The target was an SMI1/KNR4 family protein from Eubacteriales, modelled with this sequence: MDTSKVILCGANSYEQKYYYNEKFAKIPESIQEELHIICVLFTEEVGGAFMIGFDEDGSVMLITDANEDDILYDEIGAGLLVKEVQKRKSELFESLEMFYKTFIDT

The starting design was a minibinder of 63 residues: SVYEMYKAIESVLKIMRKNGTSKKTQLYFFMMGAMLILEEISDEKEKAYYKSLFKKLWKDFEN

The predicted pose of the binder on its target:
Amino acid sequence: MDTSKVILCGANSYEQKYYYNEKFAKIPESIQEELHIICVLFTEEVGGAFMIGFDEDGSVMLITDANEDDILYDEIGAGLLVKEVQKRKSELFESLEMFYKTFIDT
Amino acid sequence: SVYEMYKAIESVLKIMRKNGTSKKTQLYFFMMGAMLILEEISDEKEKAYYKSLFKKLWKDFEN
């Protein structure tokens, strides 16, 4: 069954809701705001749901999802946007990986 | 302990610098680590002491 993933935050365009994991409440507010904006803009661009988390190795993982009846959801476009976000926000994600591995996943 | 967490930040920053990690990545990590530690300290004198240590640490790594 499943991995020991930890979800940091995410946005769901179907419900217009944002989730932030309280285990990470001590991350500075400016960084939490940056994460919030990333998630909301992602789902505004491609729809569906988008989450940022950590995989079992402690690496940052970007997760997309869509309802099965969402026939307009562009999976290829979403995948391309994931890669662009990973590139543009690589410093933030790299720092989150190190923070998680150092202080959380010990 | 607070001291062990402070040394962990120093160690990770040294590794990042050795590996050529960007200053922006170092700054993000430093901010998160420093905030975590300062929120653990309830004594205002001890908090002020660690704030001064963090300022000095970052200055030394900045250059």

The site comprised a helical stretch of the target from E91 to F103, a loop carrying K26, I27 and P28, and the helical residues I31 and E34. Much of it was nonpolar, with charges supplied by K26, E34, E91 and E94. The binder's second helix lay across this surface, while its first helix reached target M98 and F103. All structures and binding effects described here were computed rather than measured, and may be mistaken. Each step made one or more replacements in the baseline, the best design up to that point, and was compared with it.

## Step 1: T25→K

In this model, T25→K appeared to leave the binder far worse at binding the target. Binder T25, early in the second helix, had rested against target E91, E94 and S95, whereas the lysine variant could not be placed reliably. A positive charge might seem suited to the nearby glutamates, but the position probably lacked room for so long a side chain. Threonine was retained.

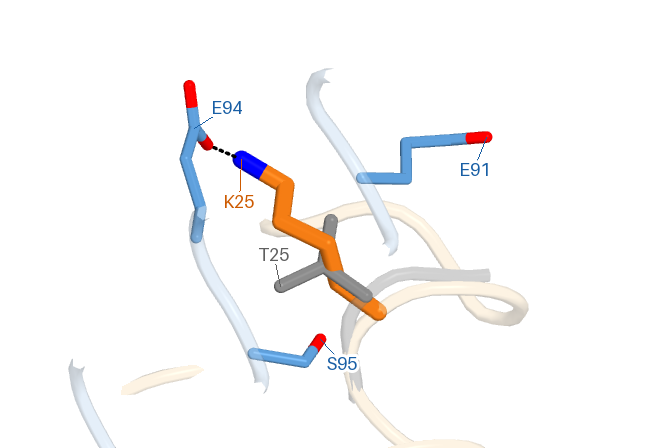
T25→K beside target E91, E94 and S95, with the old side chain in gray, the new one in orange and target residues in blue. Each close-up shows one of several predicted models, with close polar atoms joined by dashes; a bond that most other predictions lack is treated as absent in the text.

## Step 2: Y28→R

Relative to the baseline, Y28→R was predicted to be highly detrimental to binding. Binder Y28, on the second helix, had lain against target I31, E91, L92 and S95 and formed a hydrogen bond with E34. With arginine, no dependable arrangement emerged. Although arginine can pair with glutamate, it presumably could not substitute for the aromatic ring against isoleucine and leucine. Tyrosine stayed.

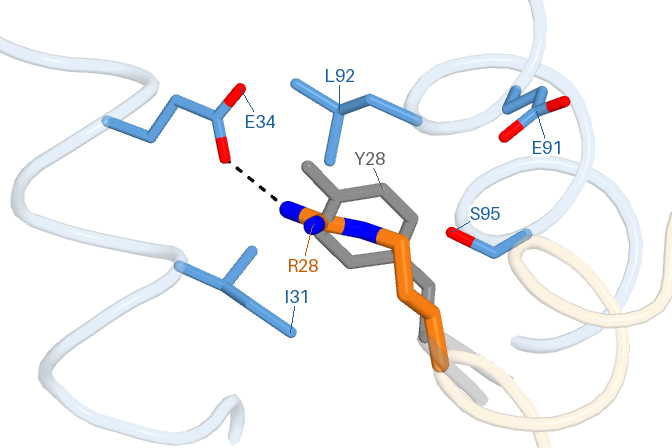
Y28→R among target I31, E34, E91, L92 and S95.

## Step 3: I9→L

When I9→L was put into the binder, predicted affinity rose sharply. This first-helix position touched target F103 both before and after, but contacts appeared elsewhere: binder Y28 now leaned against target E34, binder F29 reached target T102, and binder M31 met target I31. Leucine branches farther from the backbone than isoleucine and suits helices better, which may have let both helices settle more closely. The variant became the baseline.

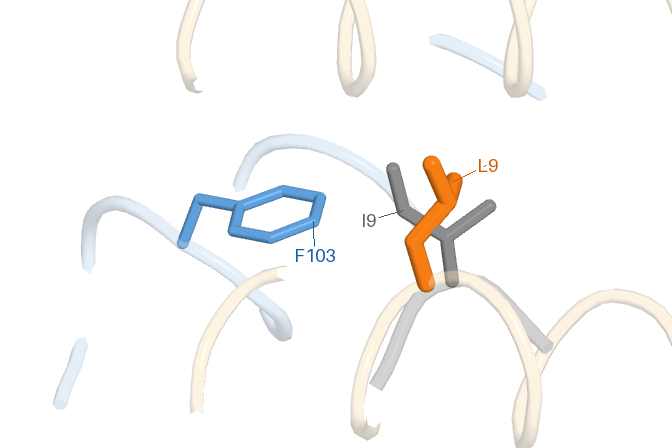
I9→L next to target F103.

## Step 4: L36→E

L36→E appeared in the model to make the binder much poorer at binding. Binder L36, late in the second helix, had contacted target K26, F99 and F103, and the variant had no well-defined position on the site. The cost of burying a carboxylate against the phenylalanines probably outweighed any attraction to the lysine. The replacement was discarded.

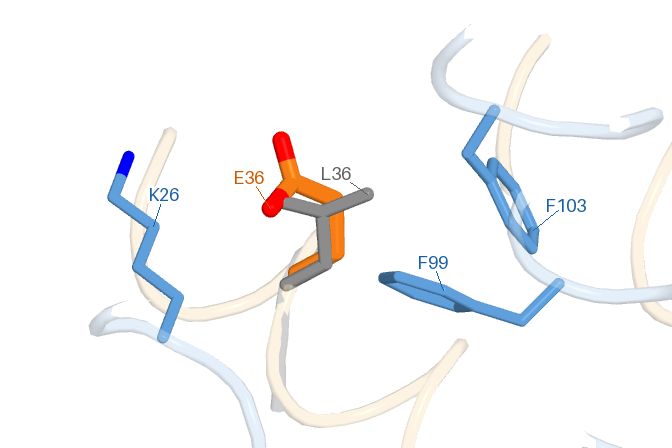
L36→E overlaid on the baseline pose, with target K26, F99 and F103.

## Step 5: L9→K

L9→K was likely, by prediction, to be severely detrimental relative to the baseline. Binder L9 had offered target F103 a nonpolar surface, and with lysine the placement of the binder became uncertain. Together with the isoleucine comparison, this suggested that the position depended on both hydrophobic character and shape. Leucine was kept.

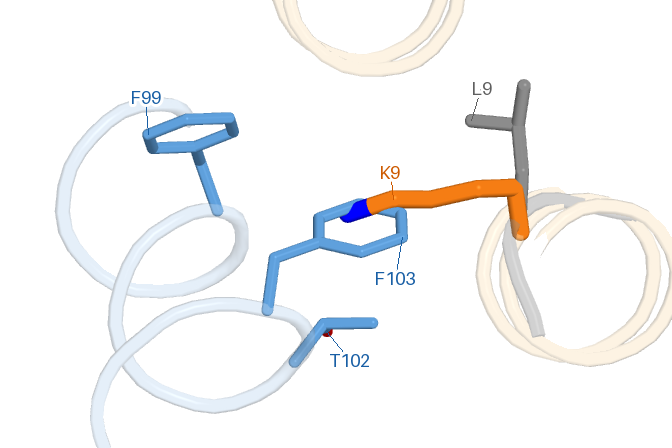
L9→K overlaid on the baseline pose, with target F99, T102 and F103.

## Step 6: K24→S + Y28→I + G33→L

With K24→S + Y28→I + G33→L in the second helix, computed affinity fell steeply, and no convincing complex remained. Binder K24 had touched target E91, binder Y28 had spanned target I31, E34, E91, L92 and S95, and binder G33 had only grazed target F99 and F103. Losing the tyrosine's ring and hydrogen bond was a plausible cause, as was crowding at the former glycine, but the effects could not be separated. None was carried forward.

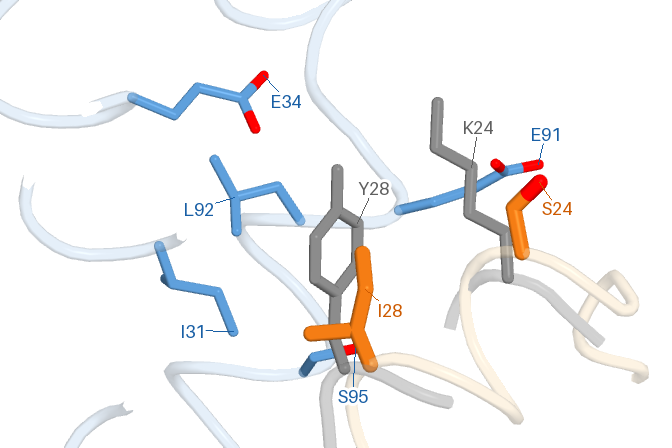
Y28→I + K24→S with target I31, E34, E91, L92 and S95.

## Step 7: S22→N + M31→L + M32→V

As modelled, S22→N + M31→L + M32→V left the binder far worse at binding, without a trustworthy orientation. Binder S22, in a loop, had hydrogen-bonded to target E91. On the second helix, binder M31 had met target P28 and I31, while binder M32 had reached among target I27, P28, I31, S95, L96 and F99. Valine may have been too short for that pocket, although the other replacements could also have contributed. The baseline stood.

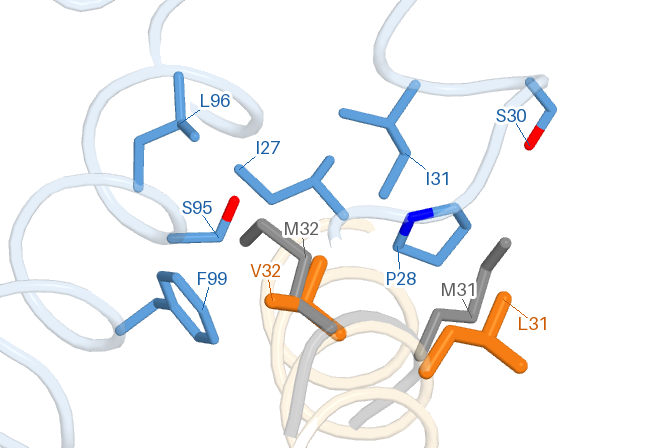
M32→V + M31→L overlaid on the baseline pose, with target I27, P28, S30, I31, S95, L96 and F99.

## Step 8: E39→Y

Against the baseline, E39→Y was expected to harm binding greatly. Binder E39, near the end of the second helix, had lain alongside target K26, and the tyrosine variant could not be positioned with confidence. A bulky ring may have fitted poorly beside the target loop, though the earlier contact hardly explained so large a loss. The replacement was dropped.

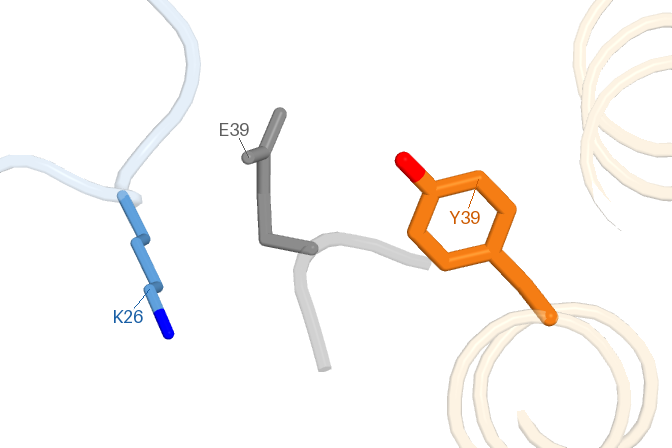
E39→Y overlaid on the baseline pose, with target K26.

## Step 9: F29→M + M32→V

Once F29→M + M32→V was introduced, predicted affinity dropped heavily, and the binding geometry was unresolved. Binder F29, on the second helix, had covered target M98, F99, T102 and F103, next to the pocket occupied by binder M32. Both new residues were nonpolar, so hydrophobicity alone seemed insufficient, although the loss could not be assigned to either. Neither was kept.

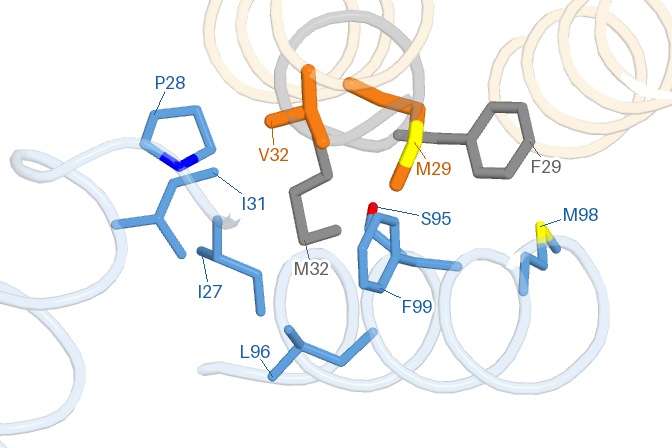
M32→V + F29→M with target I27, P28, I31, S95, L96, M98 and F99.

## Step 10: M5→Y + L36→E

In this model, M5→Y + L36→E appeared to weaken binding greatly, leaving no reliable complex. Binder M5, on the first helix, had touched target F103, which binder L36 also contacted along with target K26 and F99. The glutamate had been very damaging alone and could account for the result, so the tyrosine's own effect remained unknown. The baseline was unchanged.

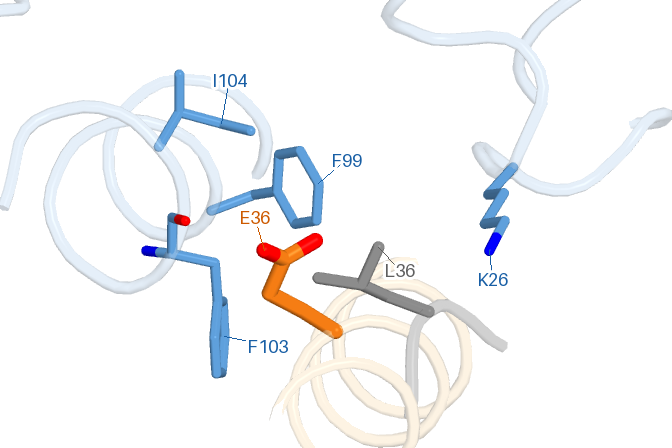
L36→E with target K26, F99, F103 and I104.

## Step 11: F29→M + M32→N

F29→M + M32→N was predicted to be strongly detrimental relative to the baseline, and the variant found no clear seat on the target. Asparagine would put a short, polar amide where binder M32 had met target I27, I31, L96 and F99, probably leaving that pocket underfilled. Binder position 29 lost its ring at the same time, so the cause was not isolated. Both replacements were set aside.

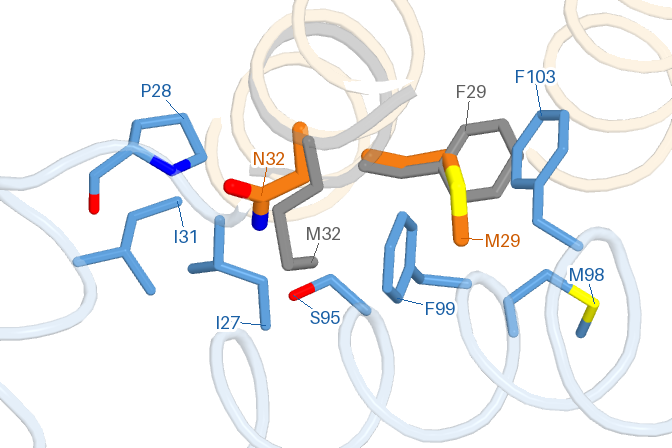
M32→N + F29→M overlaid on the baseline pose, with target I27, P28, I31, S95, M98, F99 and F103.

## Step 12: F29→L + L36→Y

When F29→L + L36→Y was put into the binder, modelled affinity roughly held. Binder L29 kept target M98 and F99 but no longer reached T102 or F103. Binder Y36 preserved the contacts with target K26, F99 and F103, added I104, and hydrogen-bonded to the F103 backbone. Binder I37 also met target F103. Gains around the tyrosine may have offset the smaller leucine, or both replacements may have been nearly neutral. The baseline was retained.

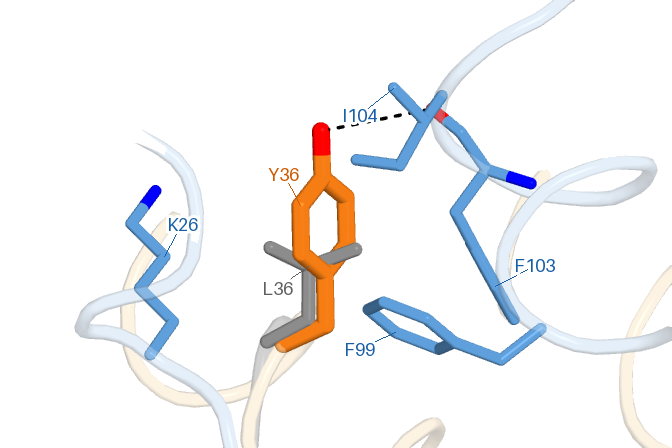
L36→Y with target K26, F99, F103 and I104.

## Step 13: F29→S

F29→S appeared in the model to leave the binder much less able to bind. The ring of binder F29 had covered target M98, F99, T102 and F103, and without it no credible arrangement was found. Leucine had preserved part of that coverage in the preceding step, whereas small, polar serine presumably offered almost none. Phenylalanine stayed.

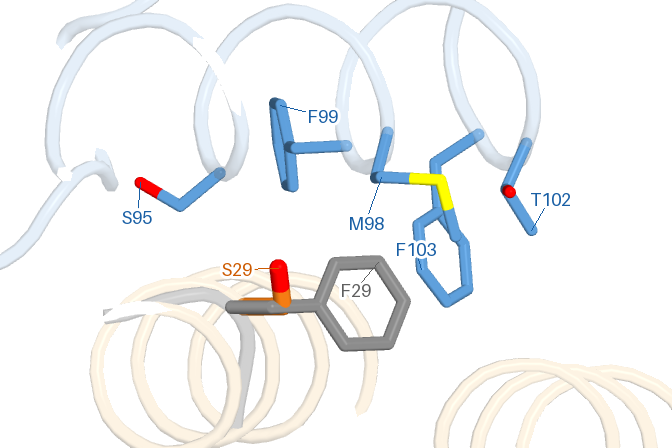
F29→S with target S95, M98, F99, T102 and F103.

## Step 14: V12→Y + K24→Y

Relative to the baseline, V12→Y + K24→Y was computed to be very unfavorable for binding, and its placement was doubtful. Binder V12, on the first helix, had only brushed target M98 and T102, while binder K24 had rested on target E91. Either ring might have crowded the interface, and removing a positive charge near the glutamate might have added to the cost. Neither was adopted.

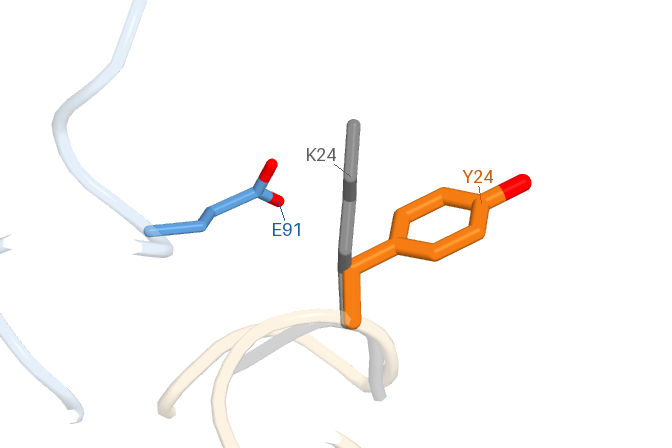
K24→Y overlaid on the baseline pose, with target E91.

## Step 15: M32→K + E39→S

With M32→K + E39→S in the binder, predicted affinity fell a long way, and no definite binding mode emerged. Lysine resembles methionine in length, but it would carry a charge in among target I27, I31, L96 and F99. That seemed a likelier cause than shortening binder E39 beside target K26, although this pair alone could not settle the matter. The baseline remained.

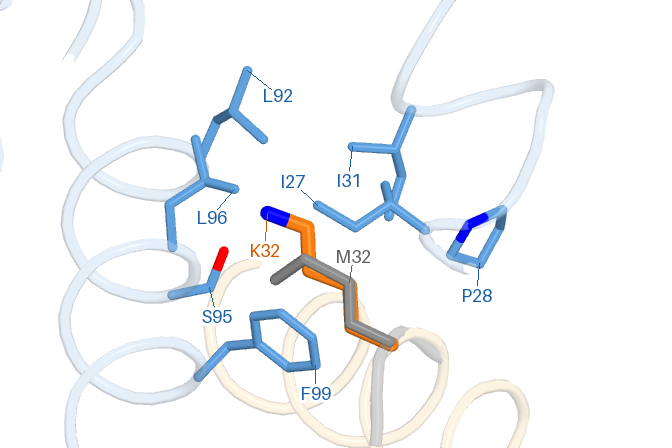
M32→K overlaid on the baseline pose, with target I27, P28, I31, L92, S95, L96 and F99.

## Step 16: L27→K + M35→S

In this model, L27→K + M35→S appeared to leave the binder better at binding the target. Both positions lay on the second helix. Binder S35 kept methionine's contact with target P28 and added a hydrogen bond to the backbone of target K26, while binder position 27 had no persistent target contact in either form. Binder T25 lost touch with target E91, as did binder M31 with target P28. The new hydrogen bond may have helped, but a contribution from the lysine could not be excluded. Both replacements entered the baseline.

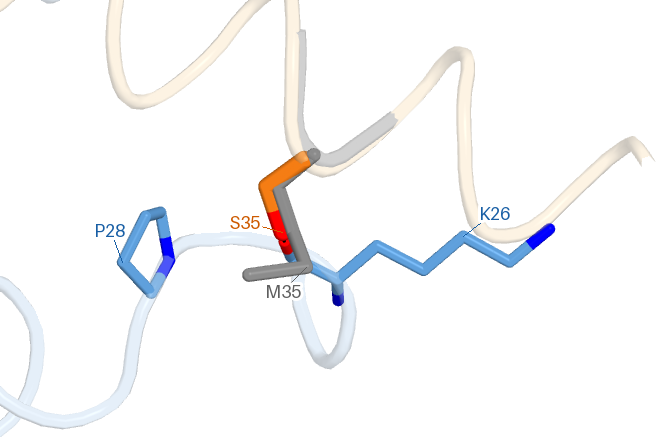
M35→S beside target K26 and P28.

## Step 17: V12→T + E39→S + F61→I

V12→T + E39→S + F61→I was predicted to be beneficial for binding relative to the baseline. Binder T12 still met target M98, binder S39 still met target K26, and position 61, on the binder's third helix, made no lasting target contact before or after. Binder M16 parted from target M98, and the salt bridge between binder E40 and target K26 disappeared. These contacts did not explain the gain, but the tolerance of S39 pointed to M32→K as the liability in step 15. All three replacements were carried forward.

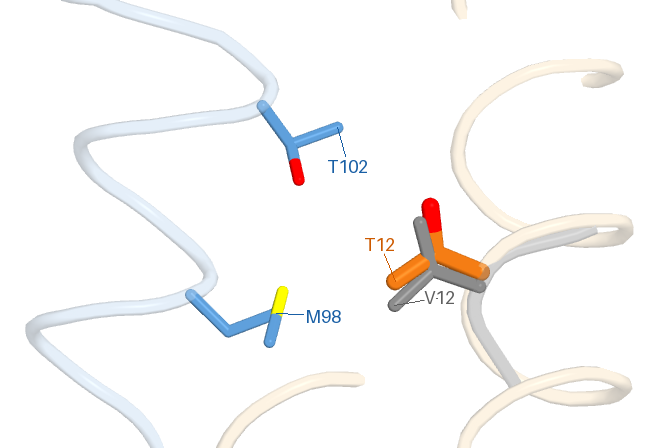
V12→T beside target M98 and T102.

## Step 18: M32→L

When M32→L was put into the binder, computed affinity stayed about level. Leucine retained the contacts with target I27, I31, S95, L96 and F99, missing only P28. It apparently had enough nonpolar bulk and reach for the pocket, a combination that valine, asparagine and lysine may have lacked. With no clear gain, methionine was kept.

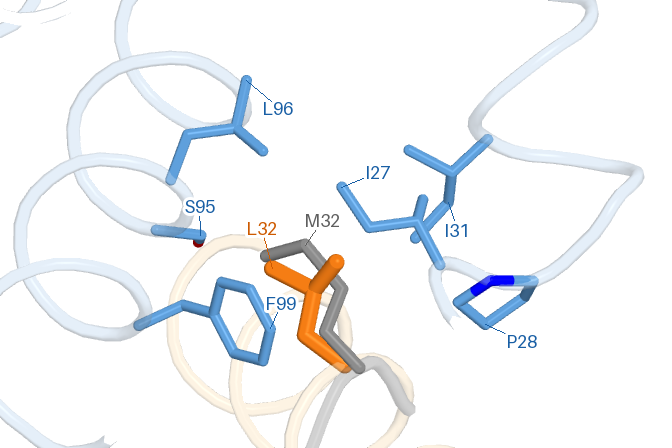
M32→L among target I27, P28, I31, S95, L96 and F99.

## Step 19: S35→I + L36→Y

As modelled, S35→I + L36→Y left the binder worse at binding the target. Binder I35 still touched target P28 but lost the hydrogen bond to the K26 backbone, while binder Y36 added target I104 to leucine's contacts. Elsewhere, binder M31 met target P28, binder I37 met target F103 and binder S39 hydrogen-bonded to target K26, but binder T25 lost its hydrogen bond to target E94. Since Y36 had been tolerated in step 12, loss of the serine was the more plausible cause, though that comparison involved a different background. Neither replacement was kept.

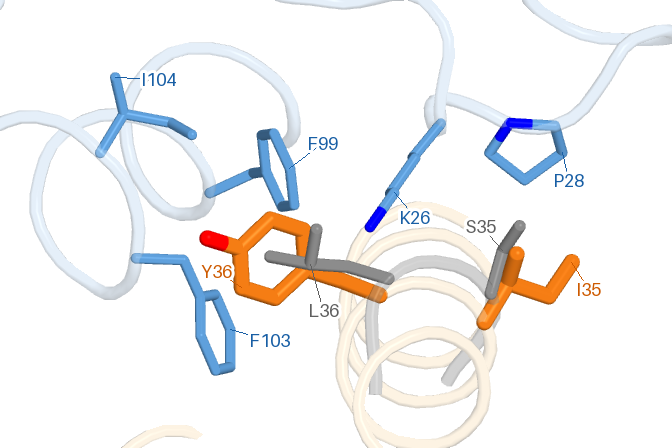
L36→Y + S35→I with target K26, P28, F99, F103 and I104.

## The resulting design and the site's preferences

The best design was the baseline established in step 17, which carried I9→L + V12→T + L27→K + M35→S + E39→S + F61→I. It was predicted to bind far better than the starting design, through a confidently modelled interface.

Its sequence was: SVYEMYKALESTLKIMRKNGTSKKTQKYFFMMGASLILSEISDEKEKAYYKSLFKKLWKDIEN

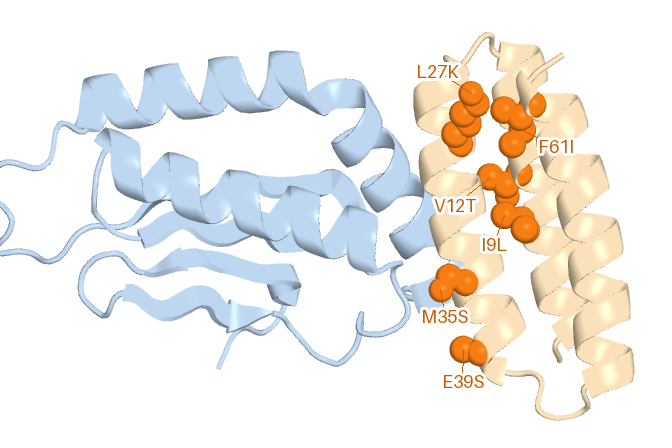
The whole final complex, with the target in pale blue, the binder in pale orange and side chains that differ from the start as orange spheres.

The predictions favored an interface carried by the binder's second helix. Tyrosine at position 28 combined a ring against target I31 and L92 with a hydrogen bond to target E34. Positions 29 and 36 called for substantial, largely nonpolar side chains over target F99 and F103, with phenylalanine and leucine doing about as well as leucine and tyrosine. Position 32 suited methionine or leucine in the pocket lined by target I27, I31, L96 and F99. On the first helix, leucine at position 9 was strongly preferred against target F103.

Around this core, the favored designs had small hydroxyl-bearing residues, with binder T25 near target E94 and S95, and binder S35 and S39 beside target K26, although the serines were supported only in combination with other replacements. The predictions argued against lysine at binder positions 9 and 25, arginine at 28, serine at 29, glutamate at 36 and tyrosine at 39, and less directly against short or charged side chains at 32.